Tuning a minibinder against a bacterial DUF2835 protein

The target is a bacterial protein containing a DUF2835 domain. The site spans several strands, neighboring loops and parts of the helices, with a mix of hydrophobic and polar side chains.

Target sequence: MDNRLTLKLAIDTKEAMRYYRGEVLAVWAVAENGQSVQFPASHLRQYIDQQGVHGRFSLVFDSQFKLRKLERLSD

Starting binder, 93 residues: QVAALFSRVPPLFRGLSRSEYARLLGDDGVDVYIGPDSPDEAVERIVRALVRRLRRAGLDPYIRNMLRYYEREARRGSRSARAAARVLRRLLR

Predicted structure:
Amino acid sequence: MDNRLTLKLAIDTKEAMRYYRGEVLAVWAVAENGQSVQFPASHLRQYIDQQGVHGRFSLVFDSQFKLRKLERLSD
Amino acid sequence: QVAALFSRVPPLFRGLSRSEYARLLGDDGVDVYIGPDSPDEAVERIVRALVRRLRRAGLDPYIRNMLRYYEREARRGSRSARAAARVLRRLLR
């Protein structure tokens, strides 16, 4: 049984560069429904660009709180 | 309005080393935090899942730190933190 959250991410370039320096373990976000979540930062790697990480994302995880999918929905 | 931040170790897990927190999080862990208005059923699911992950990671002593954290938040008026503390006390029996 899967859970789905929509996240609006706005991580600027300076913060995103900390990922490449090995200073970051997790992304902390508050979903649109008000739920606070954390998940491994490596799942955002493909979405990091020159402006950081922006857009709305779908976070899907199972009843054991294991991540199934993280996908960008919009810019 | 809400921004995501890359964080090192969140306040709930203060006291864990960086490597301990990485072990707790693993490759696919999702930590869902208890909000102020979380219903008791959601609180129980979240707390039980987190305790399971702590035990699997060999971090059993940290469960009491979690209890102290939620007891402090409950004293500040959080009803959901009070519920979380009750679940943790039951699990530590």

All structures and outcomes here come from computation, with nothing measured in the lab. Each round mutates the running best, initially the starting binder, and is compared with it.

Round 1: what do A22S and V30L do? Binder A22 grazes target L25, while binder V30 packs against target F61 and L67 and makes a backbone hydrogen bond with F65.

Result: The variant ranks lower, and the model cannot place it with confidence. Leucine may crowd the space that valine fills, though the serine could also be responsible.

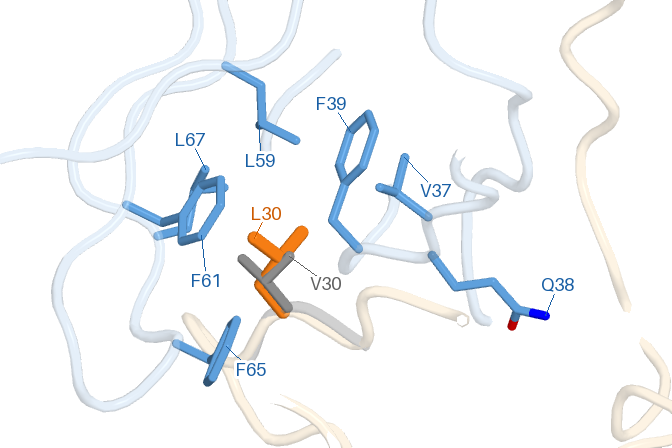
Binder V30L near target F61, F65 and L67, with the old side chain gray, the new one orange and target residues blue. These views use one predicted model apiece and draw its polar contacts as dashes; the description keeps to bonds found in a majority of the models.

Round 2: how do L5F and P10E fare? Binder L5, on the first strand, brushes target E15, A26 and V27. Binder P10 sits in a loop against target Q38.

Result: The calculation disfavors the pair. With no reliable pose, there are no contacts to explain why.

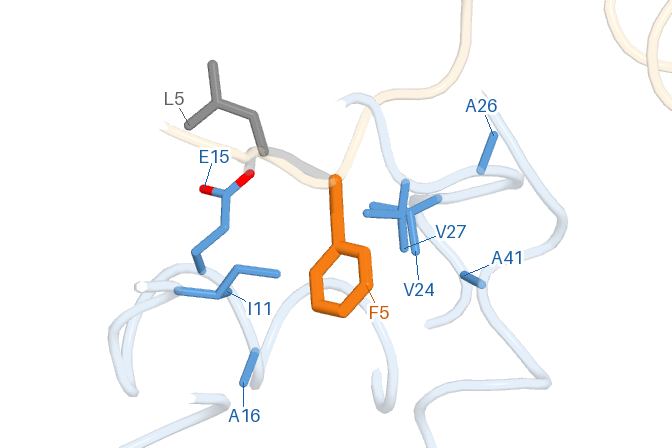
Binder L5F near target E15, A26 and V27.

Round 3: what about R18E and L25R, in the binder's first helix? Binder R18 rests on target L25, and binder L25 on target A26, F39 and P40.

Result: This design scores below the running best, and its placement is uncertain. A charged arginine probably suits that nonpolar patch poorly, although the charge reversal at binder position 18 may matter too.

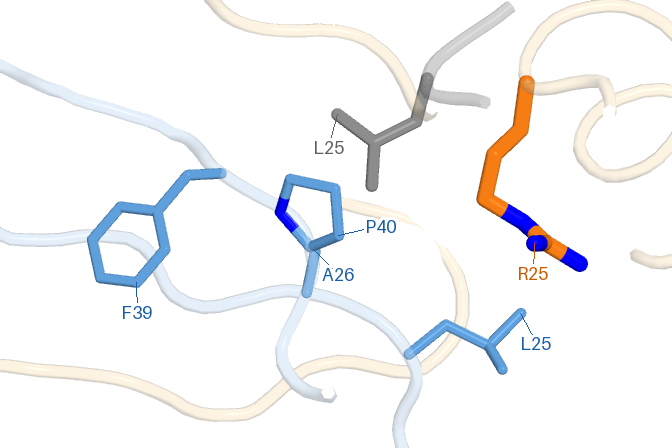
Binder L25R beside target A26, F39 and P40.

Round 4: what happens with S7D and D31L? Binder S7 makes only glancing contact with target L25. Binder D31 pairs its backbone with that of target Q38.

Result: The design ranks far higher and becomes the running best. Binder D7 forms a salt bridge, a pairing of opposite charges, with target R18, and L31 keeps the backbone bond. Binder Y33 also gains packing on target V37, and binder R53 bonds to the backbone of target F65. The salt bridge may help, as may removing a charge at position 31, but the two cannot be separated.

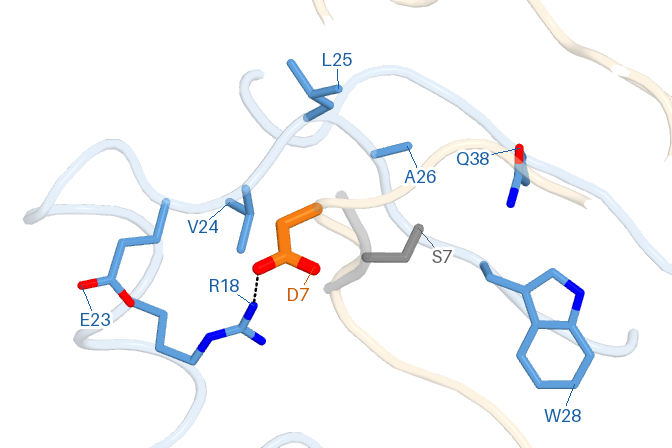
Binder S7D near target R18 and L25.

Round 5: how does the binder's contact loop take V30E and L31K? Binder V30 lies against target F61 and L67, and binder L31 bonds to the backbone of target Q38.

Result: By the model, this variant is much less likely to bind. The pose shifts: E30 trades its backbone bond from target F65 to L67, and K31 is left with only faint contacts. Charged side chains plausibly pull the loop away from its hydrophobic seat.

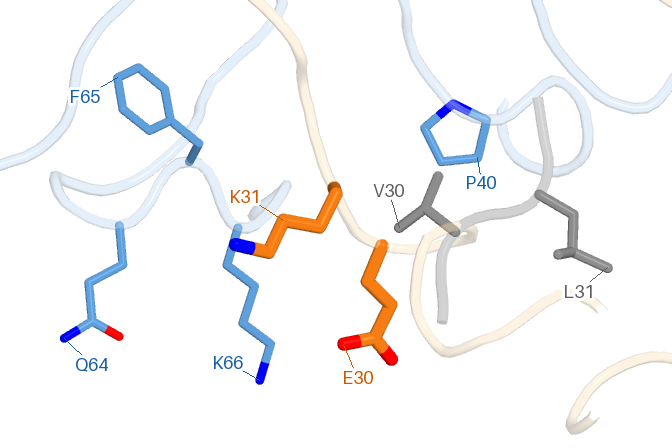
Binder V30E and L31K near target P40, Q64, F65 and K66, with the old binder laid onto the new pose.

Round 6: what comes of D28W and A49W? Binder D28 packs on target K66 and pairs backbones with L67. Binder A49, in the second helix, touches target F65.

Result: The pair is expected to hurt considerably. W28 in the binder keeps the backbone bond but loses the packing on target K66. W49 still meets target F65, while binder R53 loses its bond there. The large rings seem to add bulk without useful contact.

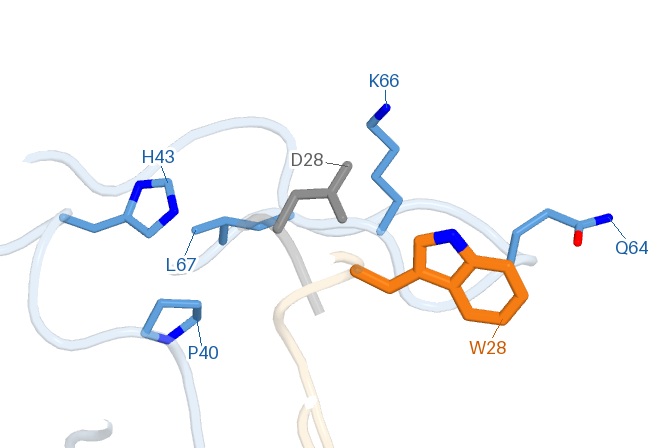
Binder D28W near target H43, K66 and L67.

Round 7: what do D28L and G29I change? Binder D28 sits against target K66 and L67, and binder G29 skims target Q38, F39, P40 and F65.

Result: The variant scores far below the running best, with no dependable pose. Glycine allows backbone shapes that isoleucine resists, so the loop may be strained, or it may miss the aspartate.

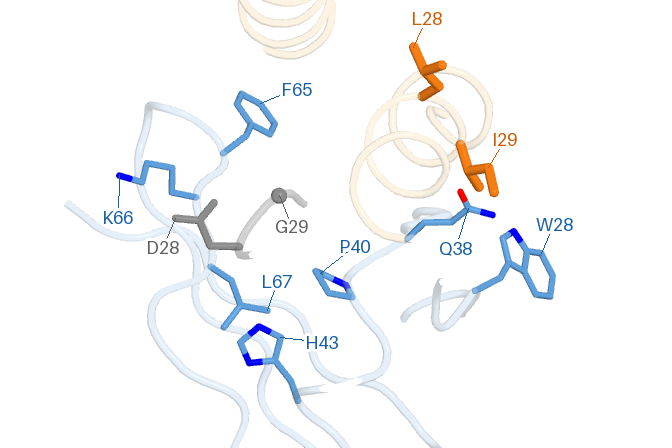
Binder D28L and G29I near target P40, F65, K66 and L67, with the variant laid onto the earlier design's pose.

Round 8: how do R18G and V30G compare? Binder R18 now bonds to the backbone of target E23 as well as resting on target L25. Binder V30 packs on target F61 and L67.

Result: The calculation strongly disfavors them and settles on no trustworthy pose. Glycine removes both side chains and tends to loosen a helix, so packing and fold could each suffer.

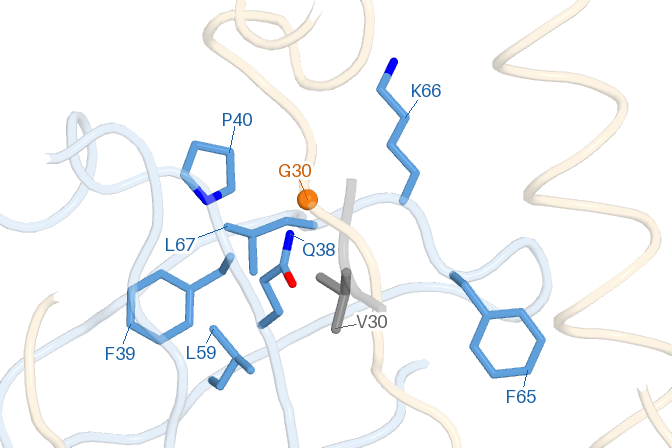
Binder V30G near target L59, F65 and L67.

Round 9: what follows from P10Q and S38E? Binder P10 now only grazes target Q38, and binder S38, in a loop, has no consistent partner.

Result: This design scores above the running best and replaces it. Binder Q10 packs on target W28, and binder E38 hydrogen-bonds to target Q35. The longer side chains appear to reach new partners, and either could account for the gain.

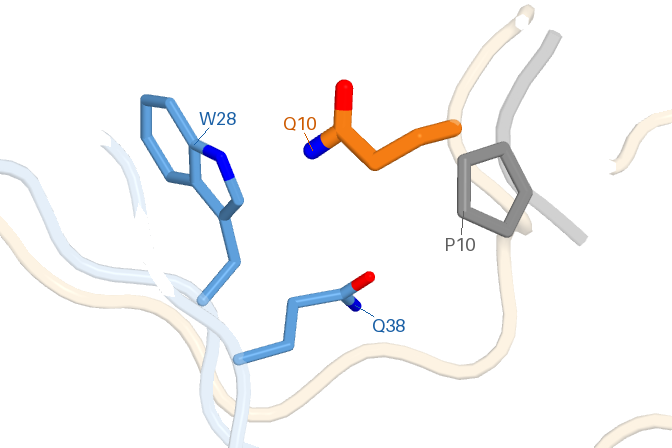
Binder P10Q beside target W28 and Q38.

Round 10: what is the effect of D28V and Y33R? Binder D28 now has a salt bridge with target K66. Binder Y33 lies across target S36, V37 and Q38, hydrogen-bonding to Q38 and the backbone of S36.

Result: The variant ranks far lower. Both positions keep their backbone bonds, but valine cannot form the salt bridge, and R33 gives up target V37 and Q38. The side chains themselves therefore seem to matter.

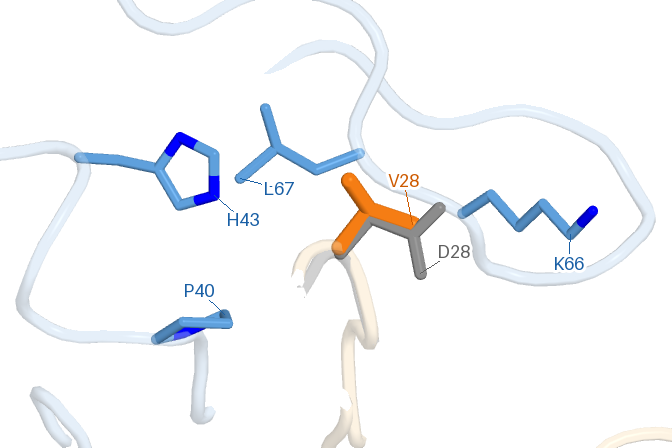
Binder D28V near target K66 and L67.

Round 11: where do Q10P and Y33L lead? Binder Q10 rests on target W28, and binder Y33 covers target S36 through Q38.

Result: These mutations are expected to hurt. The restored proline packs on target W28 and Q38, but L33, like arginine before it, holds only target S36. Losing tyrosine's broad ring and hydroxyl is a likely cost, though the proline may contribute.

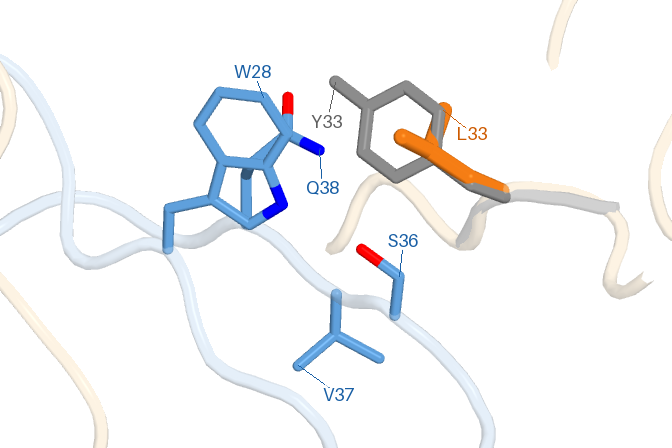
Binder Y33L beside target S36, V37 and Q38.

Round 12: what about D28G and L31I? Binder D28 engages target K66 and L67, while binder L31 pairs backbones with target Q38.

Result: The design scores well below the running best. I31 keeps its bond, but G28 loses both partners and merely brushes target P40. Every replacement of D28 so far has come in a much lower-ranked pair, suggesting that aspartate's charge and shape suit this spot beside a lysine.

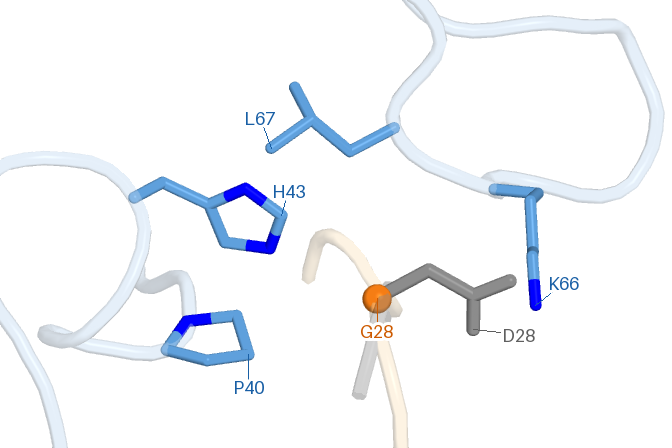
Binder D28G near target P40, K66 and L67.

Round 13: how do R8Y and L31H perform? Binder R8 lightly touches target Q38, the residue whose backbone binder L31 bonds to.

Result: The calculation favors this design, making it the running best. Y8 finds no steady partner, while H31 keeps the backbone bond and adds packing on target Q38. The binder's first strand also rearranges: its A3 and L5 give up some packing and form backbone bonds with target V30 and W28, respectively. That strand pairing may explain the gain, but which mutation drives it is unclear.

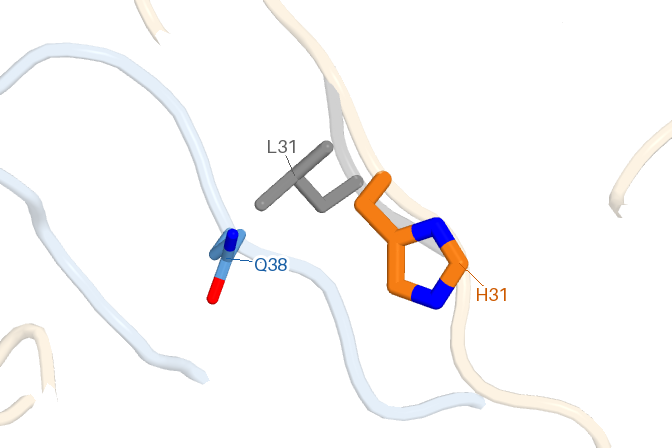
Binder L31H beside target Q38.

Round 14: what happens with L5Y and L25D? Binder L5 packs and pairs backbones with target W28. Binder L25 rests on target L25, A26, F39 and P40.

Result: The variant is much less likely to bind, by the model. Y5 moves to target E15, binder A3 loses its strand pairing, and D25 leaves the nonpolar patch, just skimming target Q38. Together with the earlier L5F and L25R, this hints that leucine fits better than a ring at position 5 or a charge at position 25.

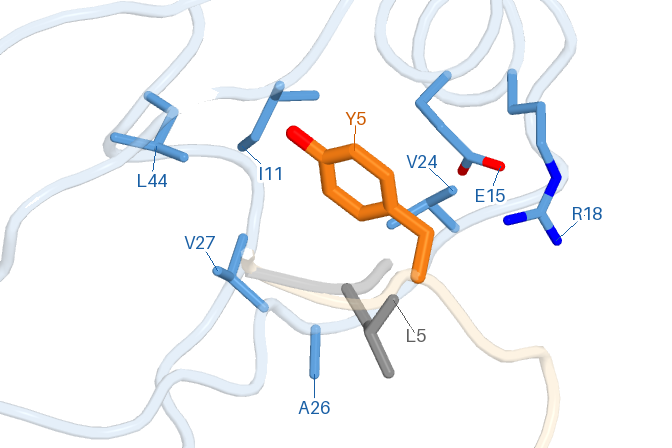
Binder L5Y near target I11, E15 and V27.

Round 15: what do F13H and R52K bring? Binder F13 packs from a loop onto target Q38, and binder R52, in the second helix, hydrogen-bonds to target Q64.

Result: The pair ranks far lower. K52 keeps the bond, but H13 nearly loses touch with target Q38, and binder A3 and L5 lose their backbone bonds. Phenylalanine may help brace the first strand, although the lysine cannot be ruled out.

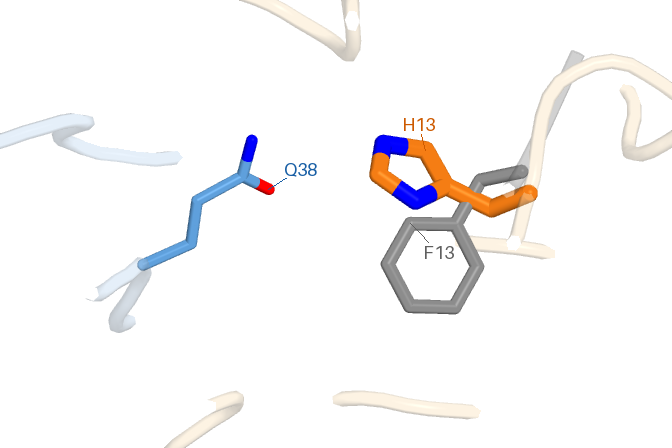
Binder F13H beside target Q38.

Round 16: how do A22L and V32T fare? Binder A22 packs on target L25, and binder V32 on target Q35, F61 and F65.

Result: They are strongly disfavored by the calculation, which yields no convincing pose. Threonine puts a hydroxyl where aromatic rings probably prefer a methyl group, and leucine may be too large for position 22.

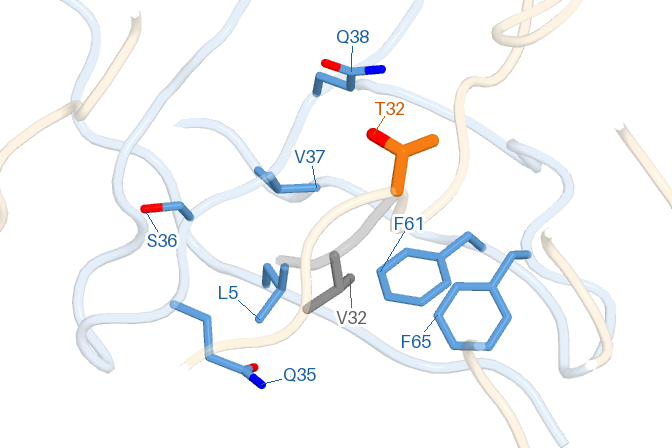
Binder V32T near target Q35, F61 and F65, with the variant laid onto the earlier design's pose.

The overall best is the round 13 design, carrying S7D, R8Y, P10Q, D31H and S38E. It ranks far above the start and has a confidently predicted interface.

Final sequence: QVAALFDYVQPLFRGLSRSEYARLLGDDGVHVYIGPDEPDEAVERIVRALVRRLRRAGLDPYIRNMLRYYEREARRGSRSARAAARVLRRLLR

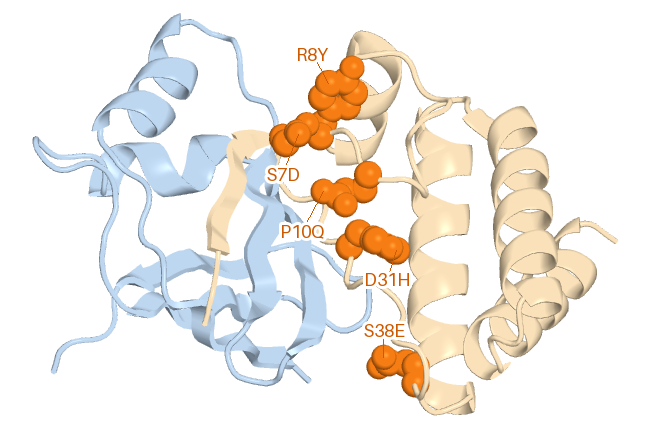
The final complex, with the target pale blue, the binder pale orange and side chains that differ from the start as orange spheres.

So what does this target want? Because mutations came in pairs, preferences at single positions remain inferences. The predictions favor a binder strand that pairs through positions 3, 5 and 7 with target V30, W28 and A26, with binder F6 packed among target I11, V24, V27 and L44. Binder D7 belongs to the favored designs, although its salt bridge is absent from the final model.

They also favor a contact loop with D28 beside target K66, glycine at 29, and valines at 30 and 32 against the hydrophobic patch of target F61, F65 and L67. Binder F13, Y21, H31 and Y33 gather their rings around target Q38. In the first helix, binder R18 and a small A22 meet target L25, while binder L25 covers target F39 and P40. Binder Q10 and E38 add contacts with target W28 and Q35.

The calculations argue against charge at binder positions 25 and 30, a polar group at 32, aromatic rings at 5, extra bulk at 22, 29 or 49, and replacing F13, R18, D28 or Y33.